Tuning an antibody against a cyanobacterial HEPN domain protein

The target was a HEPN domain-containing protein from Cyanobacteriota: MTPEQQRLLEKAERSLQAAEELNQKGFAEFAASRGYYAMFYIATAFLEGEGLAYSKHSAVIAAFGERFARPQRVPREFHRYLIDAERTRLRGDYNTDPNITQADADQIIQRTIEILNFAKANIDSLSP

The starting binder was an antibody Fv: VH: EVQLVQSGAEVKKPGESLKISCKGSGYKFTDSNIGWVRQMPGKGLEWMGIIFTGIGFTRYSPSFQGQVTISADKSITTAYLQWSSLKASDTAMYYCARDYSSEDTDGLDLWGQGTLVTVSS VL: DIVMTQTPLSSPVTLGQPASISCRSSQSLLYYDDIYDLSWLQQRPGQPPRLLIYEASKRASGVPDRFSGSGAGTDFTLKISRVEAEDVGVYYCMQNLESPYTFGGGTKVEIK

In silico complex, binder last:
Amino acid sequence: MTPEQQRLLEKAERSLQAAEELNQKGFAEFAASRGYYAMFYIATAFLEGEGLAYSKHSAVIAAFGERFARPQRVPREFHRYLIDAERTRLRGDYNTDPNITQADADQIIQRTIEILNFAKANIDSLSP
Amino acid sequence: EVQLVQSGAEVKKPGESLKISCKGSGYKFTDSNIGWVRQMPGKGLEWMGIIFTGIGFTRYSPSFQGQVTISADKSITTAYLQWSSLKASDTAMYYCARDYSSEDTDGLDLWGQGTLVTVSS
Amino acid sequence: DIVMTQTPLSSPVTLGQPASISCRSSQSLLYYDDIYDLSWLQQRPGQPPRLLIYEASKRASGVPDRFSGSGAGTDFTLKISRVEAEDVGVYYCMQNLESPYTFGGGTKVEIK
């Protein structure tokens, strides 16, 4: 694991912790946002292992899908989880009435836990 | 030739262990994954689980979690399905299938010939 | 789990006539960018399953062009334009959008 991959996974872990606290305190839309960023950092860590970096969120999500999920190097649903979480984050960031519930944020948090656990156990086996 | 070749039919008693094999050849084994599918006599298909052959990660259908073990040995391009203690209800045909995605295919695109497992007293 | 519902259960067909098989999923099978993770499998009597159609509409290598798949969202169709004797068997739809992969109950195609 590269130092940058390690930093990205640590940042994902901190973002997940923030999401959990925010949701417990009734800030579901902000919890969903932190959960998305946790997934985003994990996807970035996978791409870093291939020497890839992107400035746009959409490029990171697309590249993760094409390089890892589509060829089934990771479970394919991880790509959909990331897409769904970004959609929810965008709804919360740009909508004055986002209608994001605690249950919505809990789903993102549980999916993030799954992806983070997978990455911690397997990301070194996926490095070139 | 690209193929999956499974081990032969098995006749077992309840409580016995069993490990059946699926050998891939004619392609790079670690470029795809291996899934296992059960077909009970006269019934449809049931996905049991998958092994990511490059990394050894396994995932099971909830119906089979804790009931079987999926493994692989990539040095001999072989996946395995095993039971620690067979039941009569395990009597079925078991298929391995390659789970592969490319420009020209997706999903369970290559199937082994099947291994019939019969469990009776 | 995604539930796959297949109809009809049995499709007796006169040789040379068309057959149509329907598959409905309990949720959209859209992966992204108009790609649907829906496959059609053929199982001839006494044989393993064989991939016919992937991504809802794409024919696998070596599959005759009398087989076609269509559909989107939750509703998918496999068509055989002119049934031949070798087409006898059971046809399954399958989703590979998410784990666990799930299958339709099967449609038996037979010559009447």

Numbering runs sequentially along each chain, and residues without a heavy-chain or light-chain label belong to the target. Every structure and binding effect described here was computed, not measured.

The site centered on a target loop, R70 to P75, and the helix after it, which carried R76, E77, H79, R80 and I83. Nearby lay a second stretch, with E114, F118, N122, S125 and L126. The heavy chain covered the loop and that second stretch, while the light chain mostly faced the helix. Each variant was built on the best design so far, the incumbent, and compared with it.

Heavy-chain F52M was predicted to bind far more weakly. The phenylalanine, in CDR-H2, had rested against Q72, R73, V74 and P75. The methionine variant could not be placed reliably on the target, so its contacts were unknown, but a flexible side chain may have been a poor replacement for a flat ring supporting the loop. The starting design stayed.

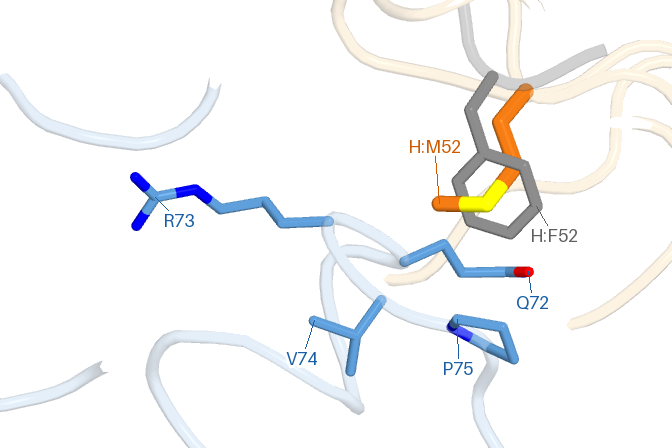
Heavy-chain F52M with target Q72, R73, V74 and P75, showing the old side chain in gray, the new one in orange and the target residues in blue. Here and below, any dashes link polar atoms that lie close in one sampled model; some don't hold up in repeat predictions, and the text doesn't count them.

Light-chain Y31W, in CDR-L1, was predicted to strengthen binding and became the incumbent. Tyrosine had touched and hydrogen-bonded to H79. Tryptophan gave up that bond but spread across G65, A69, R70, R76 and H79, suggesting that broader coverage was worth more. Meanwhile, R70 gained a salt bridge to heavy-chain D106 and lost its backbone hydrogen bond to heavy-chain S101.

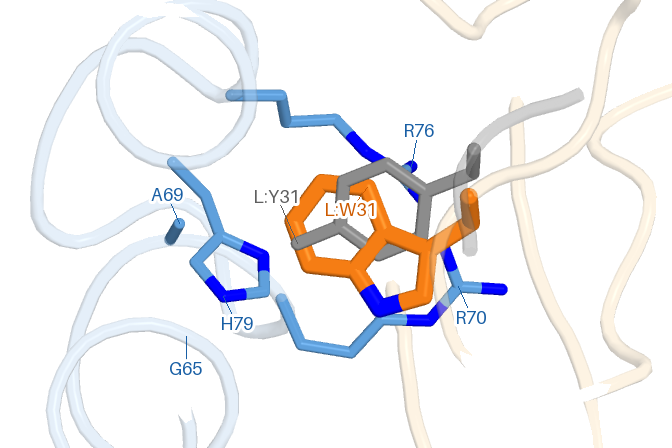
Light-chain Y31W with target G65, A69, R70, R76 and H79.

Heavy-chain I55K with light-chain D37Q scored below the incumbent and was dropped. The CDR-H2 isoleucine had nestled against F118, N122, S125 and L126, whereas lysine reached only S125. In CDR-L1, glutamine merely grazed R76, where aspartate had formed salt bridges with R70 and R76. A charged side chain probably suited the partly hydrophobic F118 patch poorly, though either substitution could have contributed.

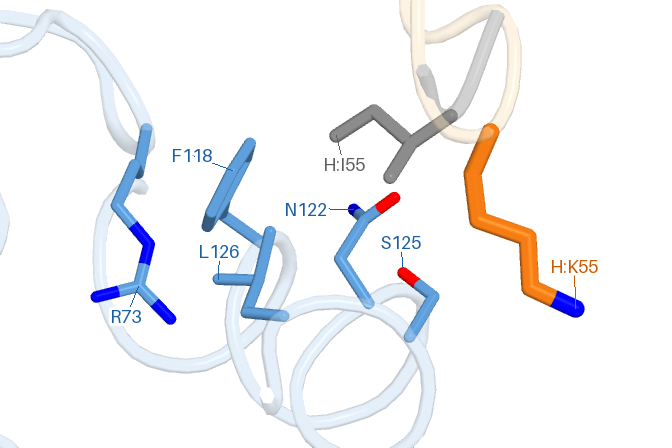
Heavy-chain I55K with target R73, F118, N122, S125 and L126.

Together, heavy-chain G54E and S101Y were expected to enhance affinity, and both were carried forward. The CDR-H2 glycine had made no lasting contact, but glutamate paired with the positive charge of R73 and lay against L126. In CDR-H3, tyrosine settled onto R70 and P71, which the small serine had only brushed. Each seemed to reach underused surface, and their shares of the gain could not be separated.

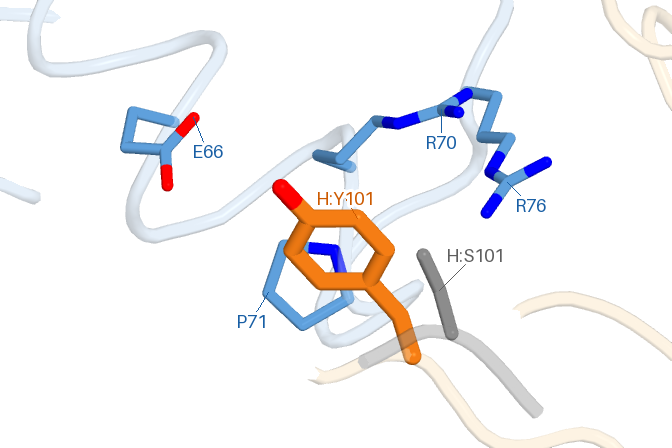
Heavy-chain S101Y with target E66, R70, P71 and R76.

Heavy-chain I50F plus R59G was predicted to weaken binding, so the incumbent stood. The CDR-H2 arginine had leaned on P75 and formed salt bridges with E77 and E114, all of which vanished with glycine. Phenylalanine lost even the isoleucine's faint touch on Q72, and the bridge from heavy-chain E54 to R73 also went. Removing a positive charge beside acidic residues was a plausible cause, though it was not tested alone.

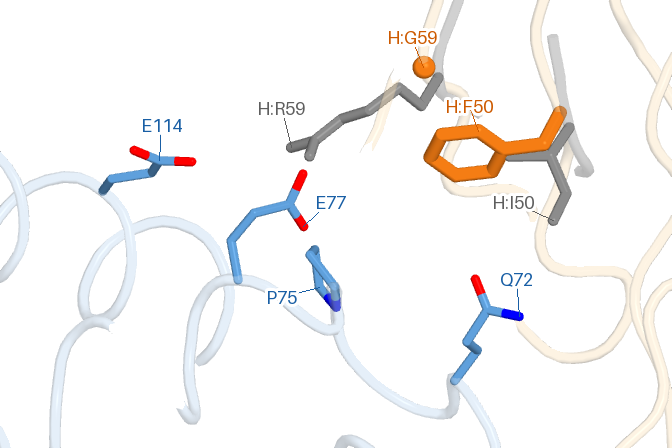
Heavy-chain R59G and I50F with target Q72, P75, E77 and E114.

The variant with light-chain D37Y and L97F was predicted to bind more tightly and took over as incumbent. Tyrosine traded the aspartate's salt bridges to R70 and R76 for packing against R76. In CDR-L3, phenylalanine lay against R80, where leucine had only skimmed R76. Light-chain W31 also reached R80, and R70 switched partners from heavy-chain D106 to light-chain D33. Aromatic rings can stack against arginine's flat, charged end, which may explain the pair's advantage.

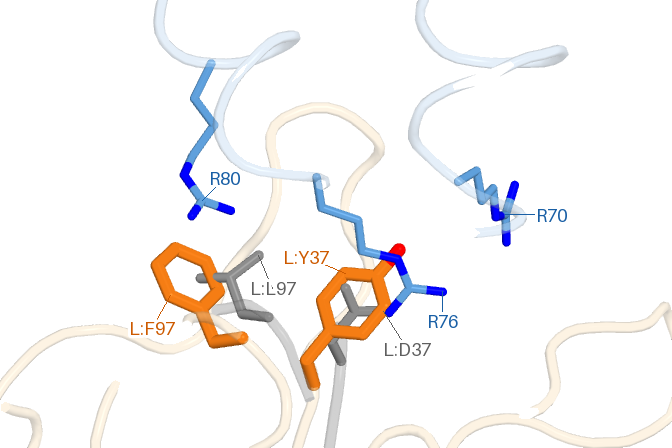
Light-chain D37Y and L97F with target R70, R76 and R80.

Heavy-chain N33T with light-chain F97E was expected to reduce affinity sharply and was discarded. The CDR-H1 asparagine had hydrogen-bonded to the backbone of Q72, a residue the shorter threonine scarcely reached. Glutamate replaced the ring on R80 with a salt bridge, while light-chain K58 came close to the like-charged R70. The new bridge apparently could not offset the combined costs.

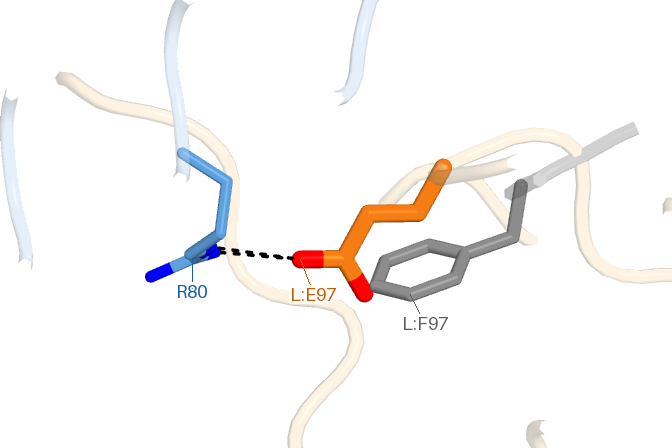
Light-chain F97E with target R80.

Heavy-chain I55R and light-chain W31P together scored far below the incumbent, and neither was kept. Like lysine before it, arginine held only S125 of the isoleucine's patch. Proline lost the tryptophan's contacts with H79 and R80, and heavy-chain E54 let go of R73, L126 and the backbone of S127. With packing lost on both chains, neither substitution could be singled out.

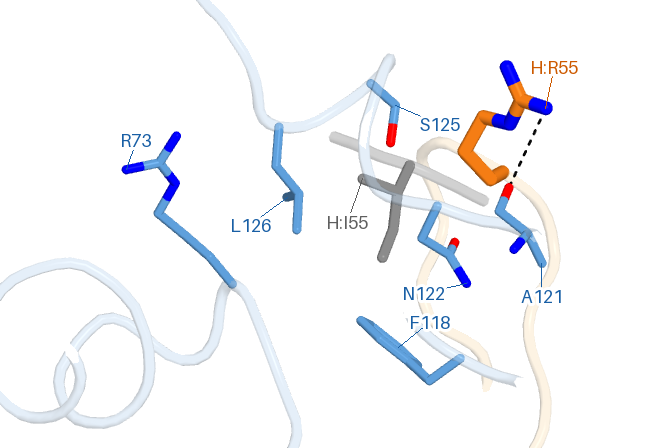
Heavy-chain I55R with target R73, F118, A121, N122, S125 and L126.

Combining heavy-chain F52Q and I55L was predicted to destabilize the complex severely, leaving the incumbent in place. Polar glutamine made only glancing contact with Q72 and R73, where the ring had spanned Q72 to P75. Leucine kept N122, S125 and L126 but missed F118. Heavy-chain N33 and E54 lost their bonds to Q72 and R73 as well, hinting that this packing helped position its polar neighbors.

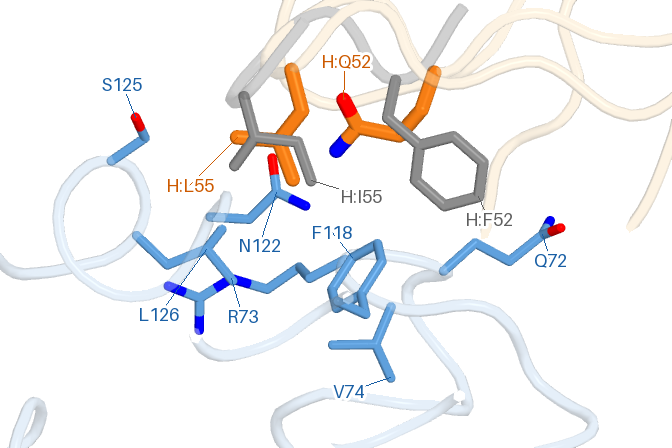
Heavy-chain I55L and F52Q with target Q72, R73, V74, F118, N122, S125 and L126.

Heavy-chain I55P alone was predicted to bind much more weakly and was set aside. Proline retained only N122 of the isoleucine's partners, and heavy-chain E54 again lost R73, L126 and S127. Here the cost belonged to a single position. Proline's short reach and constrained backbone probably both uncovered the patch and disturbed CDR-H2.

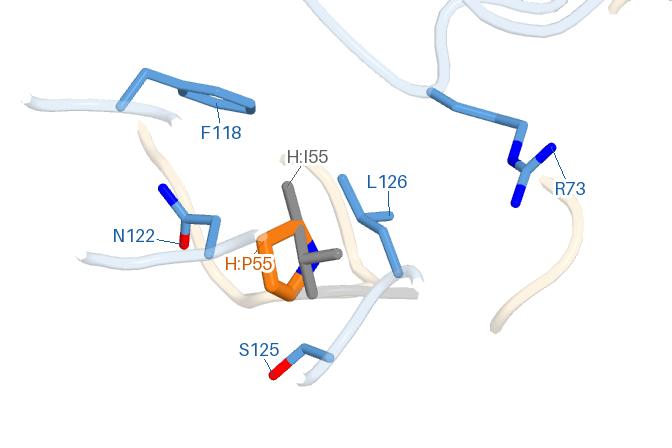
Heavy-chain I55P with target R73, F118, N122, S125 and L126.

Heavy-chain F57L, also in CDR-H2, was expected to reduce affinity and was not adopted. Leucine touched P75 and F118 just as phenylalanine had, so its own contacts did not explain the result. The effect may have been indirect, since heavy-chain F52 slipped off R73 and heavy-chain E54 lost its hydrogen bond to the S127 backbone.

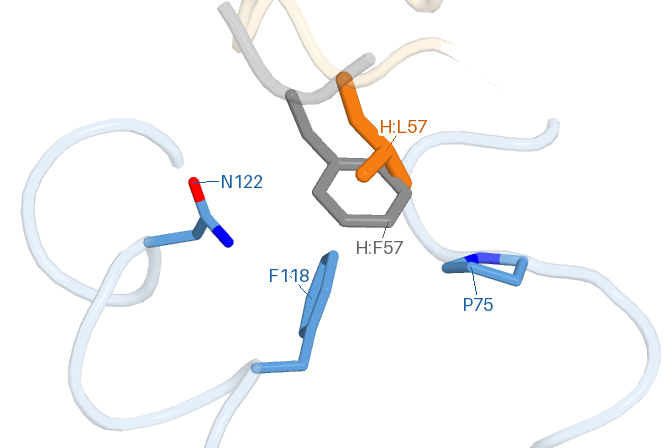
Heavy-chain F57L with target P75, F118 and N122.

Heavy-chain R59W with light-chain Y37E was predicted to weaken binding greatly, and the incumbent remained. Tryptophan lay against P75 and E77 but could not reproduce the arginine's salt bridges to E77 and E114. Glutamate exchanged the tyrosine's packing on R76 for bridges to R70 and R76, much like the original aspartate. Charge pairs gained there evidently did not compensate for what the variant gave up.

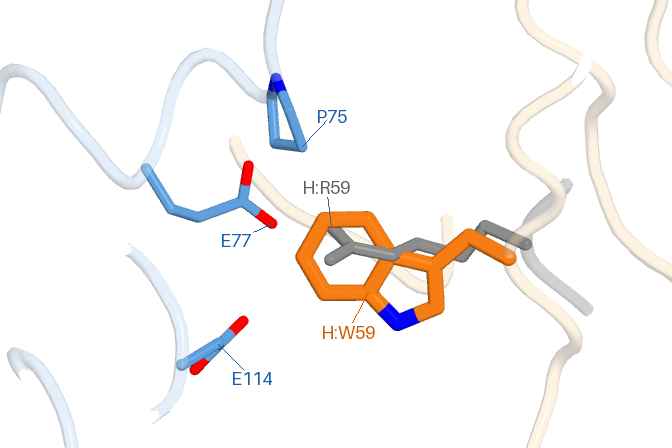
Heavy-chain R59W with target P75, E77 and E114.

Light-chain Y32W plus A60V scored about level with the incumbent, which was retained. The CDR-L1 tyrosine had contacted R80 and I83 and hydrogen-bonded to D84. Tryptophan kept I83 and otherwise shifted to G65 and H79, perhaps an even trade. Light-chain position 60, in CDR-L2, made no sustained contact as either alanine or valine.

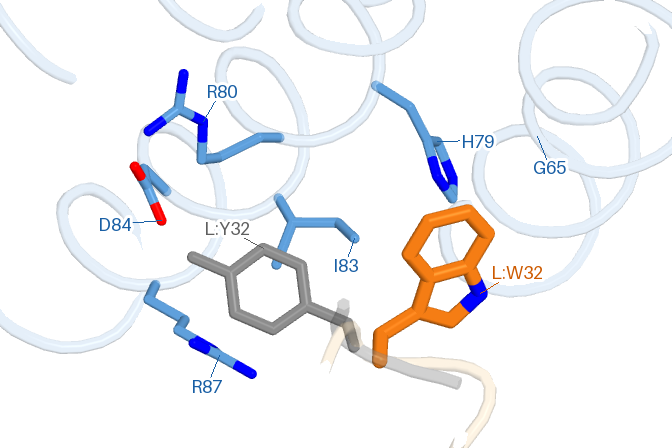
Light-chain Y32W with target G65, H79, R80, I83, D84 and R87.

A variant joining heavy-chain F57L to light-chain Y32E was predicted to bind far more weakly and was dropped. Leucine again kept P75 and F118. Glutamate still touched I83 and gained a salt bridge to R87, but lost R80 and D84. Because the leucine alone had cost less, the light-chain substitution probably added to the damage, suggesting that a ring served better here than a charge.

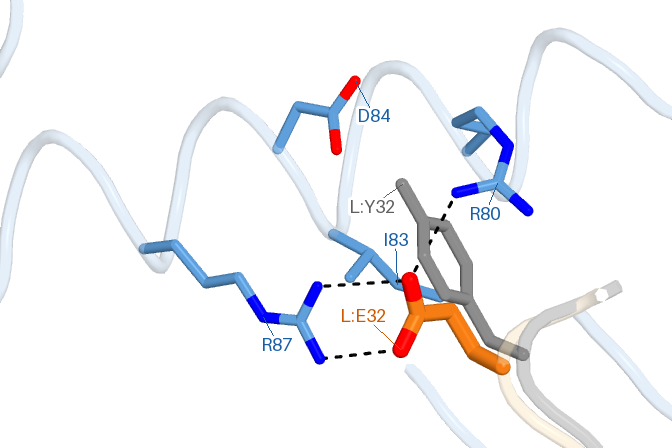
Light-chain Y32E with target R80, I83, D84 and R87.

Heavy-chain D106Y with light-chain I35Y left predicted affinity about unchanged, and neither was carried forward. In CDR-H3, tyrosine gave up the aspartate's salt bridge to R76, instead resting on R70 and hydrogen-bonding to its backbone. The new CDR-L1 tyrosine also pressed against R70, which isoleucine had hardly reached. The added contacts may simply have balanced the lost bridge.

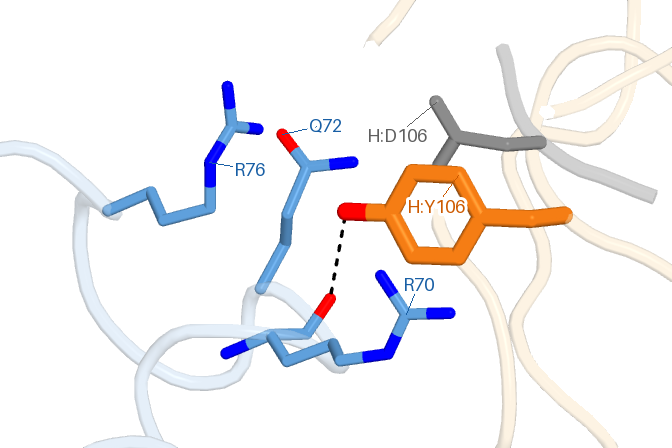
Heavy-chain D106Y with target R70, Q72 and R76.

The best design overall carried heavy-chain G54E and S101Y with light-chain Y31W, D37Y and L97F. It was predicted to bind far more tightly than the start, through a confidently modelled interface.

Its sequence was: VH: EVQLVQSGAEVKKPGESLKISCKGSGYKFTDSNIGWVRQMPGKGLEWMGIIFTEIGFTRYSPSFQGQVTISADKSITTAYLQWSSLKASDTAMYYCARDYYSEDTDGLDLWGQGTLVTVSS VL: DIVMTQTPLSSPVTLGQPASISCRSSQSLLWYDDIYYLSWLQQRPGQPPRLLIYEASKRASGVPDRFSGSGAGTDFTLKISRVEAEDVGVYYCMQNFESPYTFGGGTKVEIK

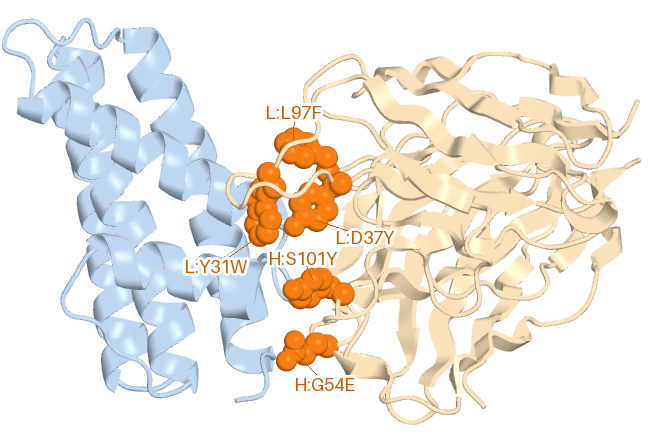
The final complex, with the target in pale blue, the binder in pale orange and the side chains that differ from the start as orange spheres.

Against this target, the predictions favored a hydrophobic core in CDR-H2: heavy-chain F52 on the Q72 to P75 loop, heavy-chain I55 on the patch around F118 and L126, and heavy-chain F57 across P75 and F118. Around that core they favored matched polar groups, with an acid at heavy-chain 54 for R73, arginine at heavy-chain 59 for E77 and E114, and asparagine at heavy-chain 33 for the Q72 backbone. Along R70, R76, H79 and R80, they favored aromatic rings at heavy-chain 101 and light-chain 31, 32, 37 and 97. Many of these preferences rested on paired substitutions and were correspondingly less certain.

The predictions argued against disturbing the core, even by swapping phenylalanine for methionine or leucine. They also argued against assuming that every target arginine needed an acid: each variant that replaced a light-chain ring with glutamate, always alongside another substitution, formed a salt bridge there and still scored far below the incumbent.